A tryptophan, tucked with a proline between two cysteines, is the most distinctive residue of this site on a glutaredoxin domain-containing protein from Verrucomicrobiota. The binder is a nanobody.

Target: MNKPILYIKQGCPWCVEALAYFEQKQLQLNVVDVRTDPSKMNDLLEVSGQSKTPTLKNGDFVVADFDLEEFEEALSQNPIEAKKLGF

Starting nanobody: EVQLVESGGGVVQPGGSLRLSCAASGFTFSGIFLYWYRQAAGIERELIASILADGGTIYVDSVKGRFTISRDNSENTMYLQMNSLRAEDTGLYYCATARRRRGLKDVVWGQGTLVTVSS

The predicted pose of the binder on its target:
Amino acid sequence: MNKPILYIKQGCPWCVEALAYFEQKQLQLNVVDVRTDPSKMNDLLEVSGQSKTPTLKNGDFVVADFDLEEFEEALSQNPIEAKKLGF
Amino acid sequence: EVQLVESGGGVVQPGGSLRLSCAASGFTFSGIFLYWYRQAAGIERELIASILADGGTIYVDSVKGRFTISRDNSENTMYLQMNSLRAEDTGLYYCATARRRRGLKDVVWGQGTLVTVSS
Repeated sequence: MNKPILYIKQGCPWCVEALAYFEQKQLQLNVVDVRTDPSKMNDLLEVSGQSKTPTLKNGDFVVADFDLEEFEEALSQNPIEAKKLGF
Repeated sequence: EVQLVESGGGVVQPGGSLRLSCAASGFTFSGIFLYWYRQAAGIERELIASILADGGTIYVDSVKGRFTISRDNSENTMYLQMNSLRAEDTGLYYCATARRRRGLKDVVWGQGTLVTVSS
């Protein structure tokens, strides 16, 4: 399954915003909570070079440490990736 | 200036109820997500309840069924109704909202209101 991965941390309010946004867009995700699974923190560090959330990965496309405004800007700069996500 | 002010904390016996309020000044609640956190002594703040812009609610398991988050956008106020209180609910309760300011993401916090559940 080639679902995008969304890295989150429990208690992160931007992660709550991101999850609500992606649910509204009906985007199916693999959600990974790096606070409750430390081995997944290593994955996040490899993907983005940082430990901040939320971070979305879809194949080679990575949007790290985003709020919704930053995420939509990333999509506007990457229209092929936006189409892959269904935007 | 942007401020959040909590009120309604106090001392109650186990099984009791309290209603917390969170009033905003300098901004409006309409269209934004709002949160309640709590902090017991020596522990990091814990997100316990969220209310989404569309009115949807999310709770952690330890409070689900006992606490109810709500909002009144016309009064620019958020509430937390806490029922069936337990000793482990003791702590400082904060309301919060997340915002972006000039490229920095931060959380706007209130000063907190103390809830003590003791027999």

Structures and outcomes alike are computed rather than measured, reflecting how a structure prediction model rates each variant's interface. Numbering is sequential along each chain, with no antibody scheme applied.

The target's tryptophan, W14, shares a helix with P13, V16, E17 and A20. Nearby lie a loop carrying G11 and an acidic stretch containing D65, D67, E69 and E70. Each variant is built on the running best, initially the starting nanobody, and its substitutions are kept only if it outranks that design.

## R99S and R100G

Problem: What happens when the binder's CDR3 gives up two arginines through R99S and R100G?

Solution: The pair is predicted to diminish binding. R100 formed a salt bridge with target D67, while R99 only grazed target W14. Losing the bridge may be the cost, but the variant cannot be placed reliably and neither substitution is isolated.

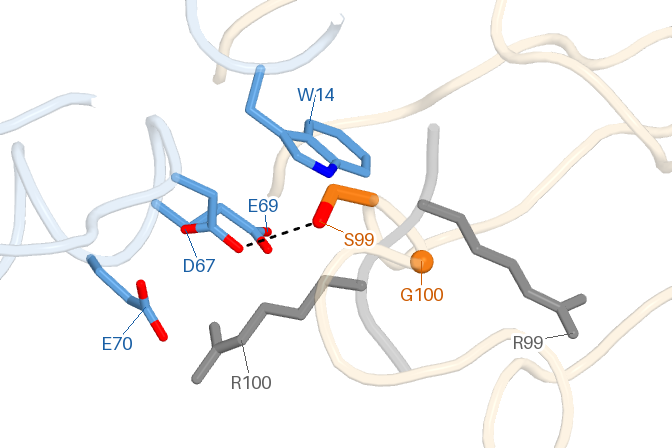
R99S and R100G near target W14, D67, E69 and E70, with old side chains gray, new ones orange and target residues blue. Each close-up shows one of several predicted models, with close polar atoms joined by dashes; a bond that most other predictions lack is treated as absent in the text.

## F29I and I58F

Problem: How does the binder fare with F29I in CDR1 and I58F in CDR2?

Solution: It comes out behind in the prediction. F29 had no consistent contact and I58 merely brushed target V16. With the new pose uncertain, the contacts do not explain the decline.

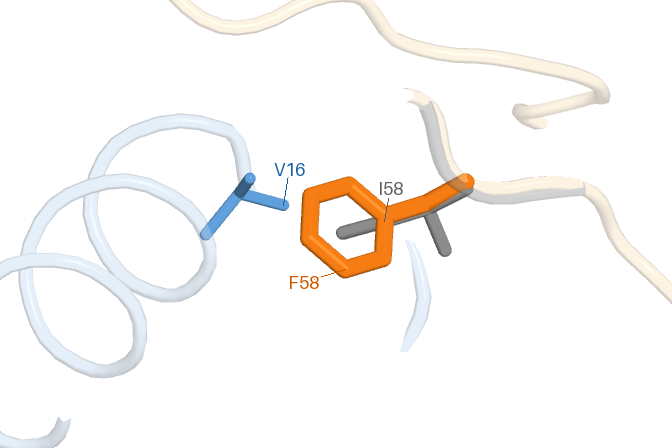
I58F beside target V16, with the variant laid onto the earlier pose.

## Y35F and D106L

Problem: What follows from Y35F in CDR1 together with D106L in CDR3?

Solution: This variant is less likely to bind, by the model, and has no dependable pose. Y35 lay against target P13 and V16 and hydrogen-bonded to the P13 backbone, whereas D106 hardly reached target W14. Phenylalanine lacks the hydroxyl for that bond, a plausible cause, though D106L may contribute.

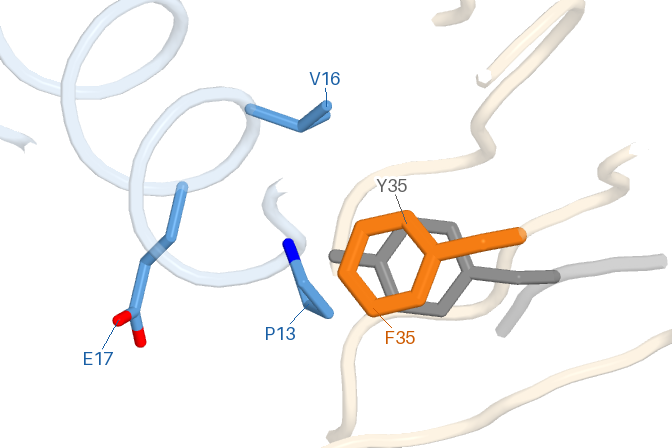
Y35F near target P13, V16 and E17.

## V107I

Problem: What does V107I, one extra carbon in CDR3, do?

Solution: It is predicted to boost binding and joins the running best. Valine rested on target W14 alone, while isoleucine reaches both P13 and W14. Fuller coverage of these nonpolar rings probably explains the gain, even though binder K105 stops leaning on target D67.

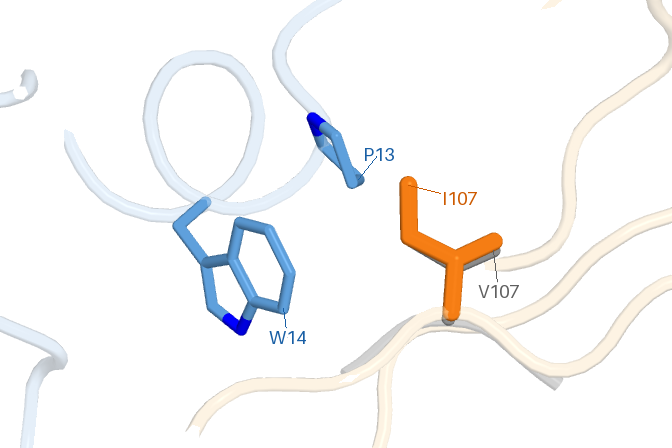
V107I beside target P13 and W14.

## Y35L and A98K

Problem: How do Y35L in CDR1 and A98K in CDR3 compare with the running best?

Solution: They come out far behind in the prediction, with no trustworthy pose. Leucine cannot reproduce Y35's hydrogen bond to target P13. A98 sat against target P13 and W14, where a long, charged lysine may fit poorly. Either could be responsible.

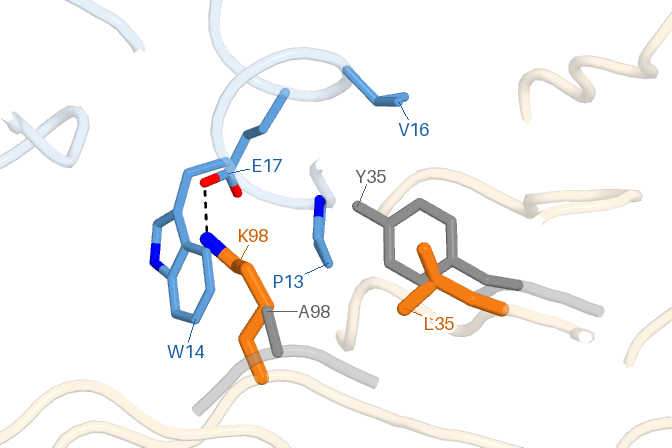
Y35L and A98K near target P13, W14, V16 and E17.

## L52D

Problem: What is the effect of placing an acid in CDR2 with L52D?

Solution: It is predicted to be strongly deleterious. L52 only skimmed target V16 and A20, yet the variant has no clear placement. Aspartate may be costly to strip of water beside these nonpolar residues, or be repelled by target E17.

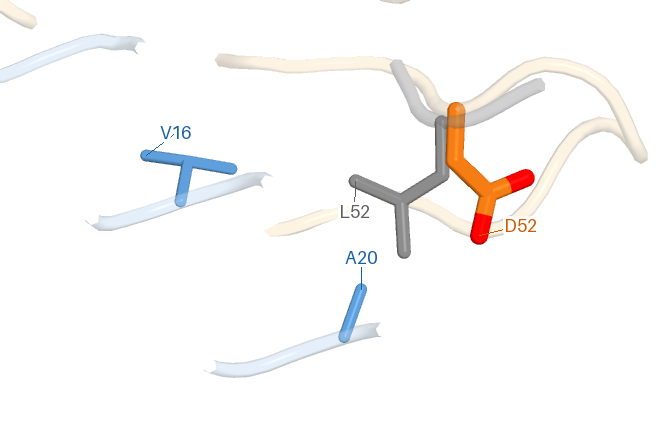
L52D near target V16 and A20, with the variant laid onto the earlier pose.

## I58W

Problem: How does I58W in CDR2 change the outlook?

Solution: By the model, binding becomes much less likely. I58 made only glancing contact with target V16, and the variant's pose is unresolved. Both aromatics tried here appear in variants that fall behind, hinting at limited room.

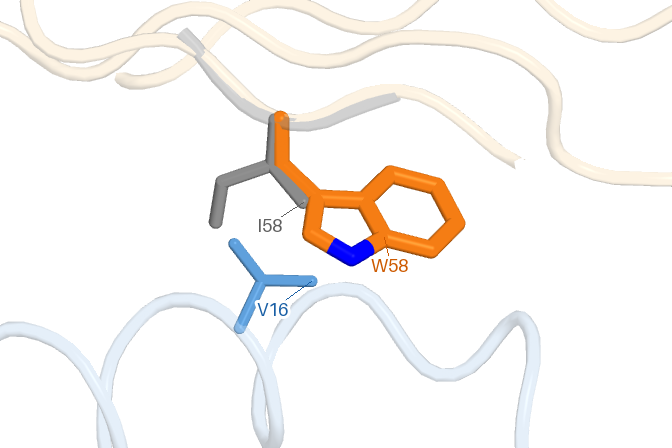
I58W beside target V16, with the variant laid onto the earlier pose.

## K105S

Problem: What happens when K105S shortens a CDR3 side chain?

Solution: It is predicted to diminish binding sharply. K105 lay along target W14 and D65, forming a salt bridge with D65 and a hydrogen bond to its backbone. No reliable pose emerges for serine, which presumably lacks both the reach and the charge for this role.

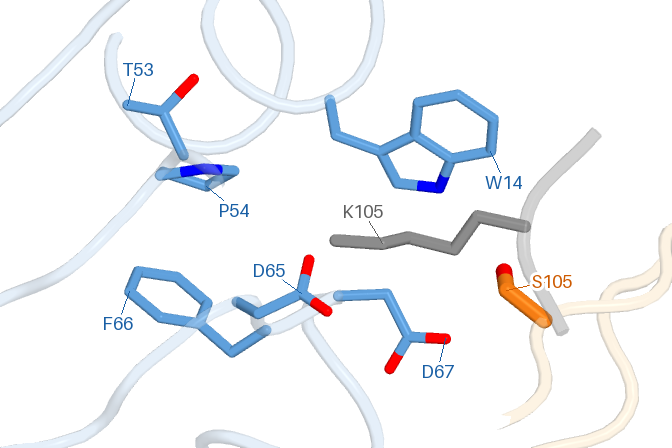
K105S near target W14, D65, F66 and D67.

## K105N and D106F

Problem: What about the adjacent CDR3 substitutions K105N and D106F?

Solution: Together they are predicted to be highly deleterious, leaving the pose in doubt. Asparagine, like serine, cannot keep the salt bridge to target D65. That loss may suffice, so the effect of replacing D106, at the fringe of target W14, is unknown.

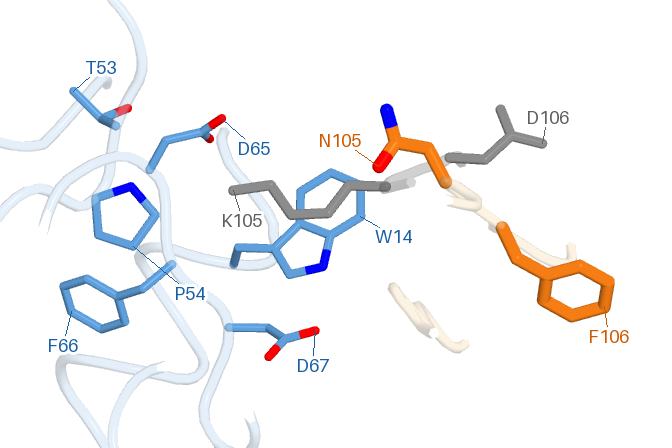
K105N and D106F near target W14, D65, F66 and D67.

## S50T and G103F

Problem: Where do S50T in CDR2 and G103F in CDR3 leave the binder?

Solution: It lands far behind in the prediction and cannot be placed with confidence. S50 just brushed target V16, as G103 did target E70, so the contacts explain little. Added bulk or lost glycine flexibility might disturb the fit.

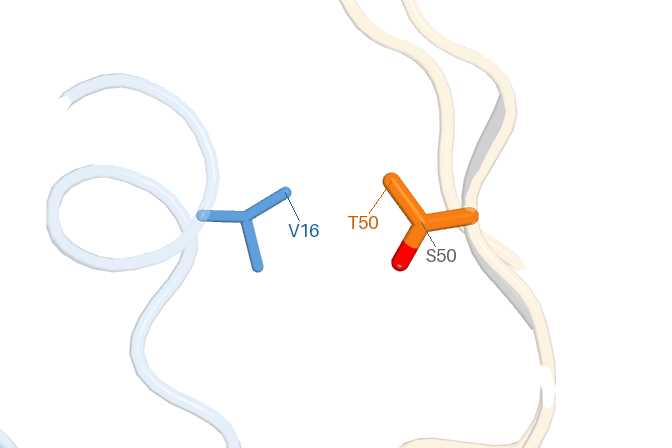
S50T beside target V16, with the variant laid onto the earlier pose.

## F29I and D106E

Problem: What results from pairing F29I in CDR1 with D106E in CDR3?

Solution: The pair is predicted to be beneficial, and both enter the running best. I29 makes no lasting contact and E106 grazes target W14, like their predecessors. Elsewhere, binder Y37 settles against target G11, and binder R100 trades close contact with target D67 for a salt bridge to E70. The benefit may be indirect and cannot be assigned to either substitution.

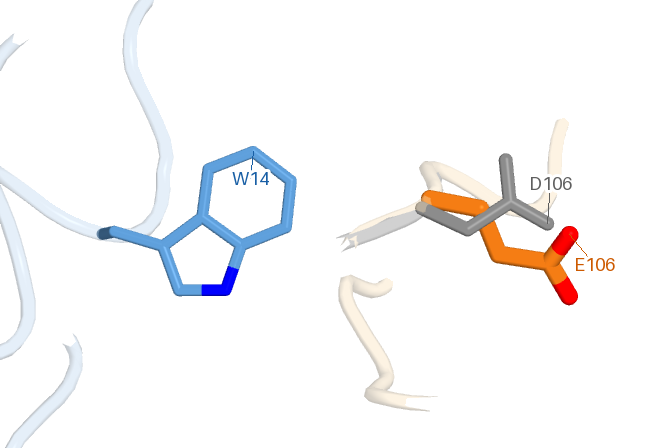
D106E beside target W14.

## Y35R and R99N

Problem: How does the binder respond to Y35R in CDR1 and R99N in CDR3?

Solution: It is far less likely to bind, by the model, and adopts a different pose. Y35's contacts with target P13 and V16 give way to an arginine that lies on W14 and forms a salt bridge with E17. Binder position 99 loses its faint touch on W14. The new bridge apparently cannot make up for the original arrangement.

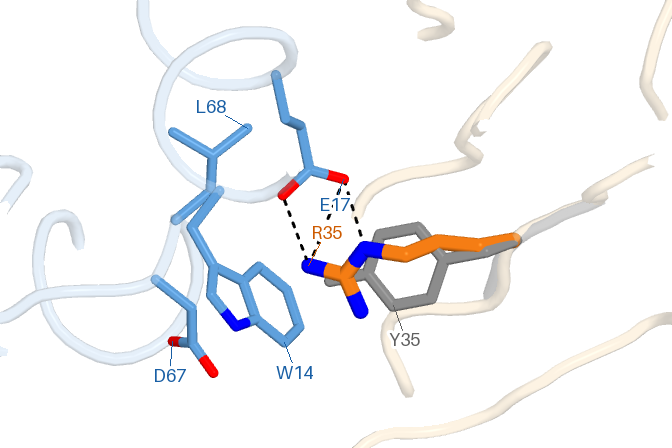
Y35R near target W14, E17, D67 and L68, with the old binder laid onto the new pose.

## K105V and I107Y

Problem: What do K105V and I107Y do together in CDR3?

Solution: They are predicted to diminish binding greatly, and no firm pose results. Valine cannot make lysine's polar bonds to target D65, and tyrosine may be too large for isoleucine's place against target P13 and W14. Their effects cannot be separated.

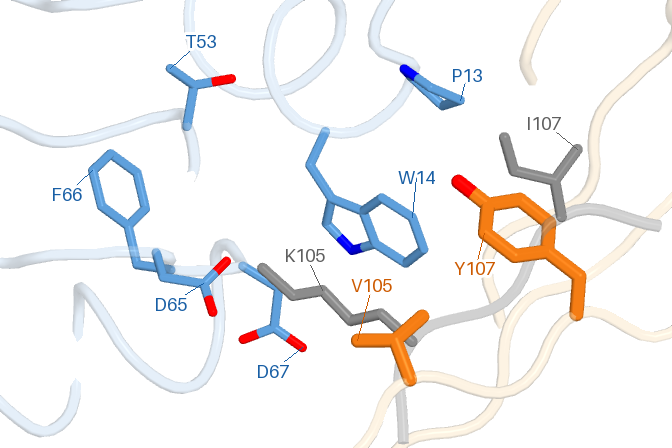
K105V and I107Y near target P13, W14, D65 and D67.

## F33W

Problem: What comes of enlarging a CDR1 ring with F33W?

Solution: The variant comes out behind in the prediction. Tryptophan meets target V16, E17 and A20 just as phenylalanine did, so the contacts do not show why. The larger ring may match the helix surface less well.

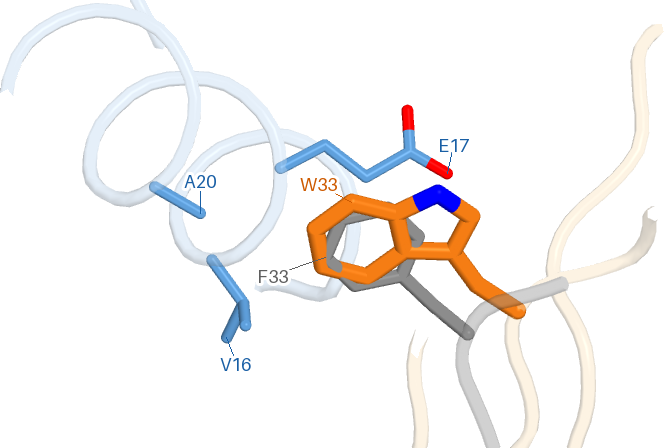
F33W beside target V16, E17 and A20.

## R99M and R101L

Problem: What if R99M and R101L replace two CDR3 arginines with nonpolar residues?

Solution: They are predicted to boost binding, and both join the running best. R99 scarcely met target W14, and R101, M99 and L101 make no steady contact, so the contacts leave the gain unexplained. Since R99 seems dispensable, R100G and Y35R look the likelier causes of the earlier declines involving position 99.

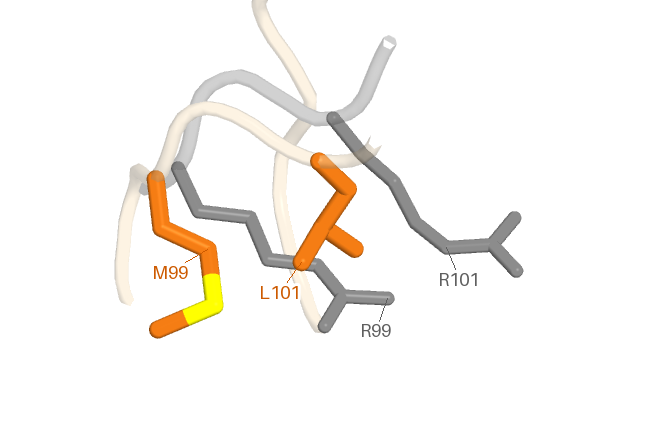
R99M and R101L, with no target residue close enough to be drawn.

## F33M

Problem: How does F33M, a flexible chain in place of the CDR1 ring, perform?

Solution: It is predicted to be strongly deleterious. Methionine keeps target V16 and E17 but loses A20, which binder L52 now rests against. Phenylalanine's flat ring probably covers this helix face better.

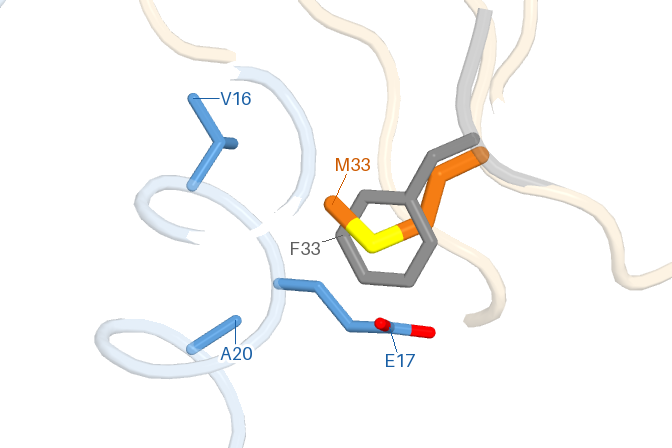
F33M beside target V16, E17 and A20.

## F33N and Y35I

Problem: What is the outcome of F33N and Y35I, both in CDR1?

Solution: Binding is much less likely, by the model. N33 touches and hydrogen-bonds to target E17 but gives up V16 and A20, with binder L52 again meeting A20. I35 stays against target P13 and V16 without the backbone hydrogen bond. The new polar contact seems a poor exchange for these losses.

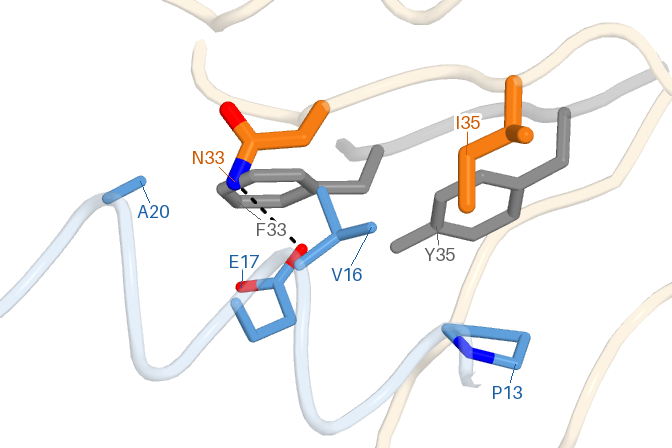
F33N and Y35I near target P13, V16, E17 and A20.

## E106Y and I107W

Problem: What happens when E106Y and I107W bring two aromatics into CDR3?

Solution: The variant falls far behind in the prediction, without a credible pose. E106 was marginal to target W14, while I107 fitted against P13 and W14. Tryptophan may overfill that space, although E106Y could share the blame.

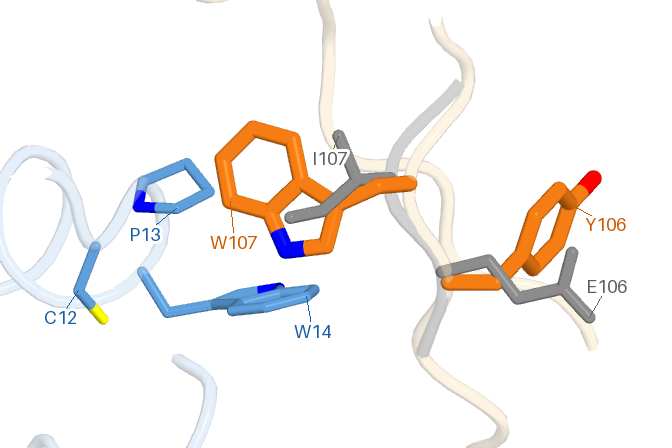
E106Y and I107W near target C12, P13 and W14, with the variant laid onto the earlier pose.

## The overall best

The best design carries F29I, R99M, R101L, D106E and V107I, and comes out far ahead of the start in the prediction, with a confidently modelled interface.

Final nanobody: EVQLVESGGGVVQPGGSLRLSCAASGFTISGIFLYWYRQAAGIERELIASILADGGTIYVDSVKGRFTISRDNSENTMYLQMNSLRAEDTGLYYCATAMRLRGLKEIVWGQGTLVTVSS

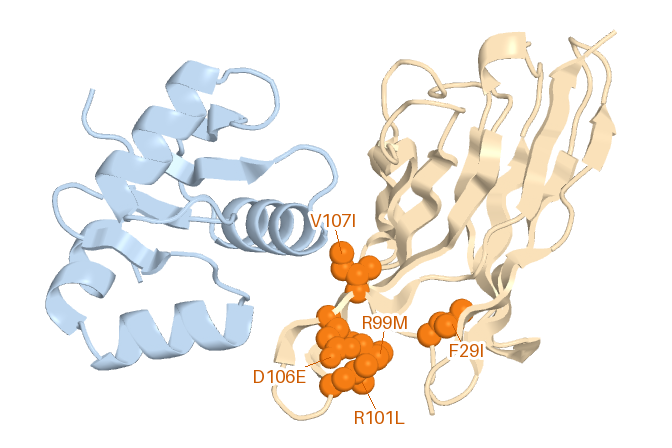
The final complex, with the target pale blue, the binder pale orange and side chains that differ from the start as orange spheres.

## What this target wants

The predictions favor closely fitted cover for the target's helix. Binder A98 and I107 sit against P13 and W14, with isoleucine preferred to valine at 107. Binder F33 spans V16, E17 and A20, outperforming tryptophan and methionine. Binder Y35 combines ring contact with a hydrogen bond to the P13 backbone, and every variant replacing it falls behind, though always alongside another substitution.

The target's acidic stretch appears to suit long, positive side chains: binder K105 reaches past W14 to D65 and E70, and binder R100 bridges to D67, E69 and E70. Arginines at 99 and 101 appear unnecessary. In the framework, Y37 and L47 meet target G11 and E44 pairs with target R35, though no variant tests them.

The predictions argue against shortening and neutralizing binder K105, an acid at 52 and tryptophan at 58. Less certainly, since the evidence comes from paired substitutions, they also discourage lysine at 98 and large aromatics at 107.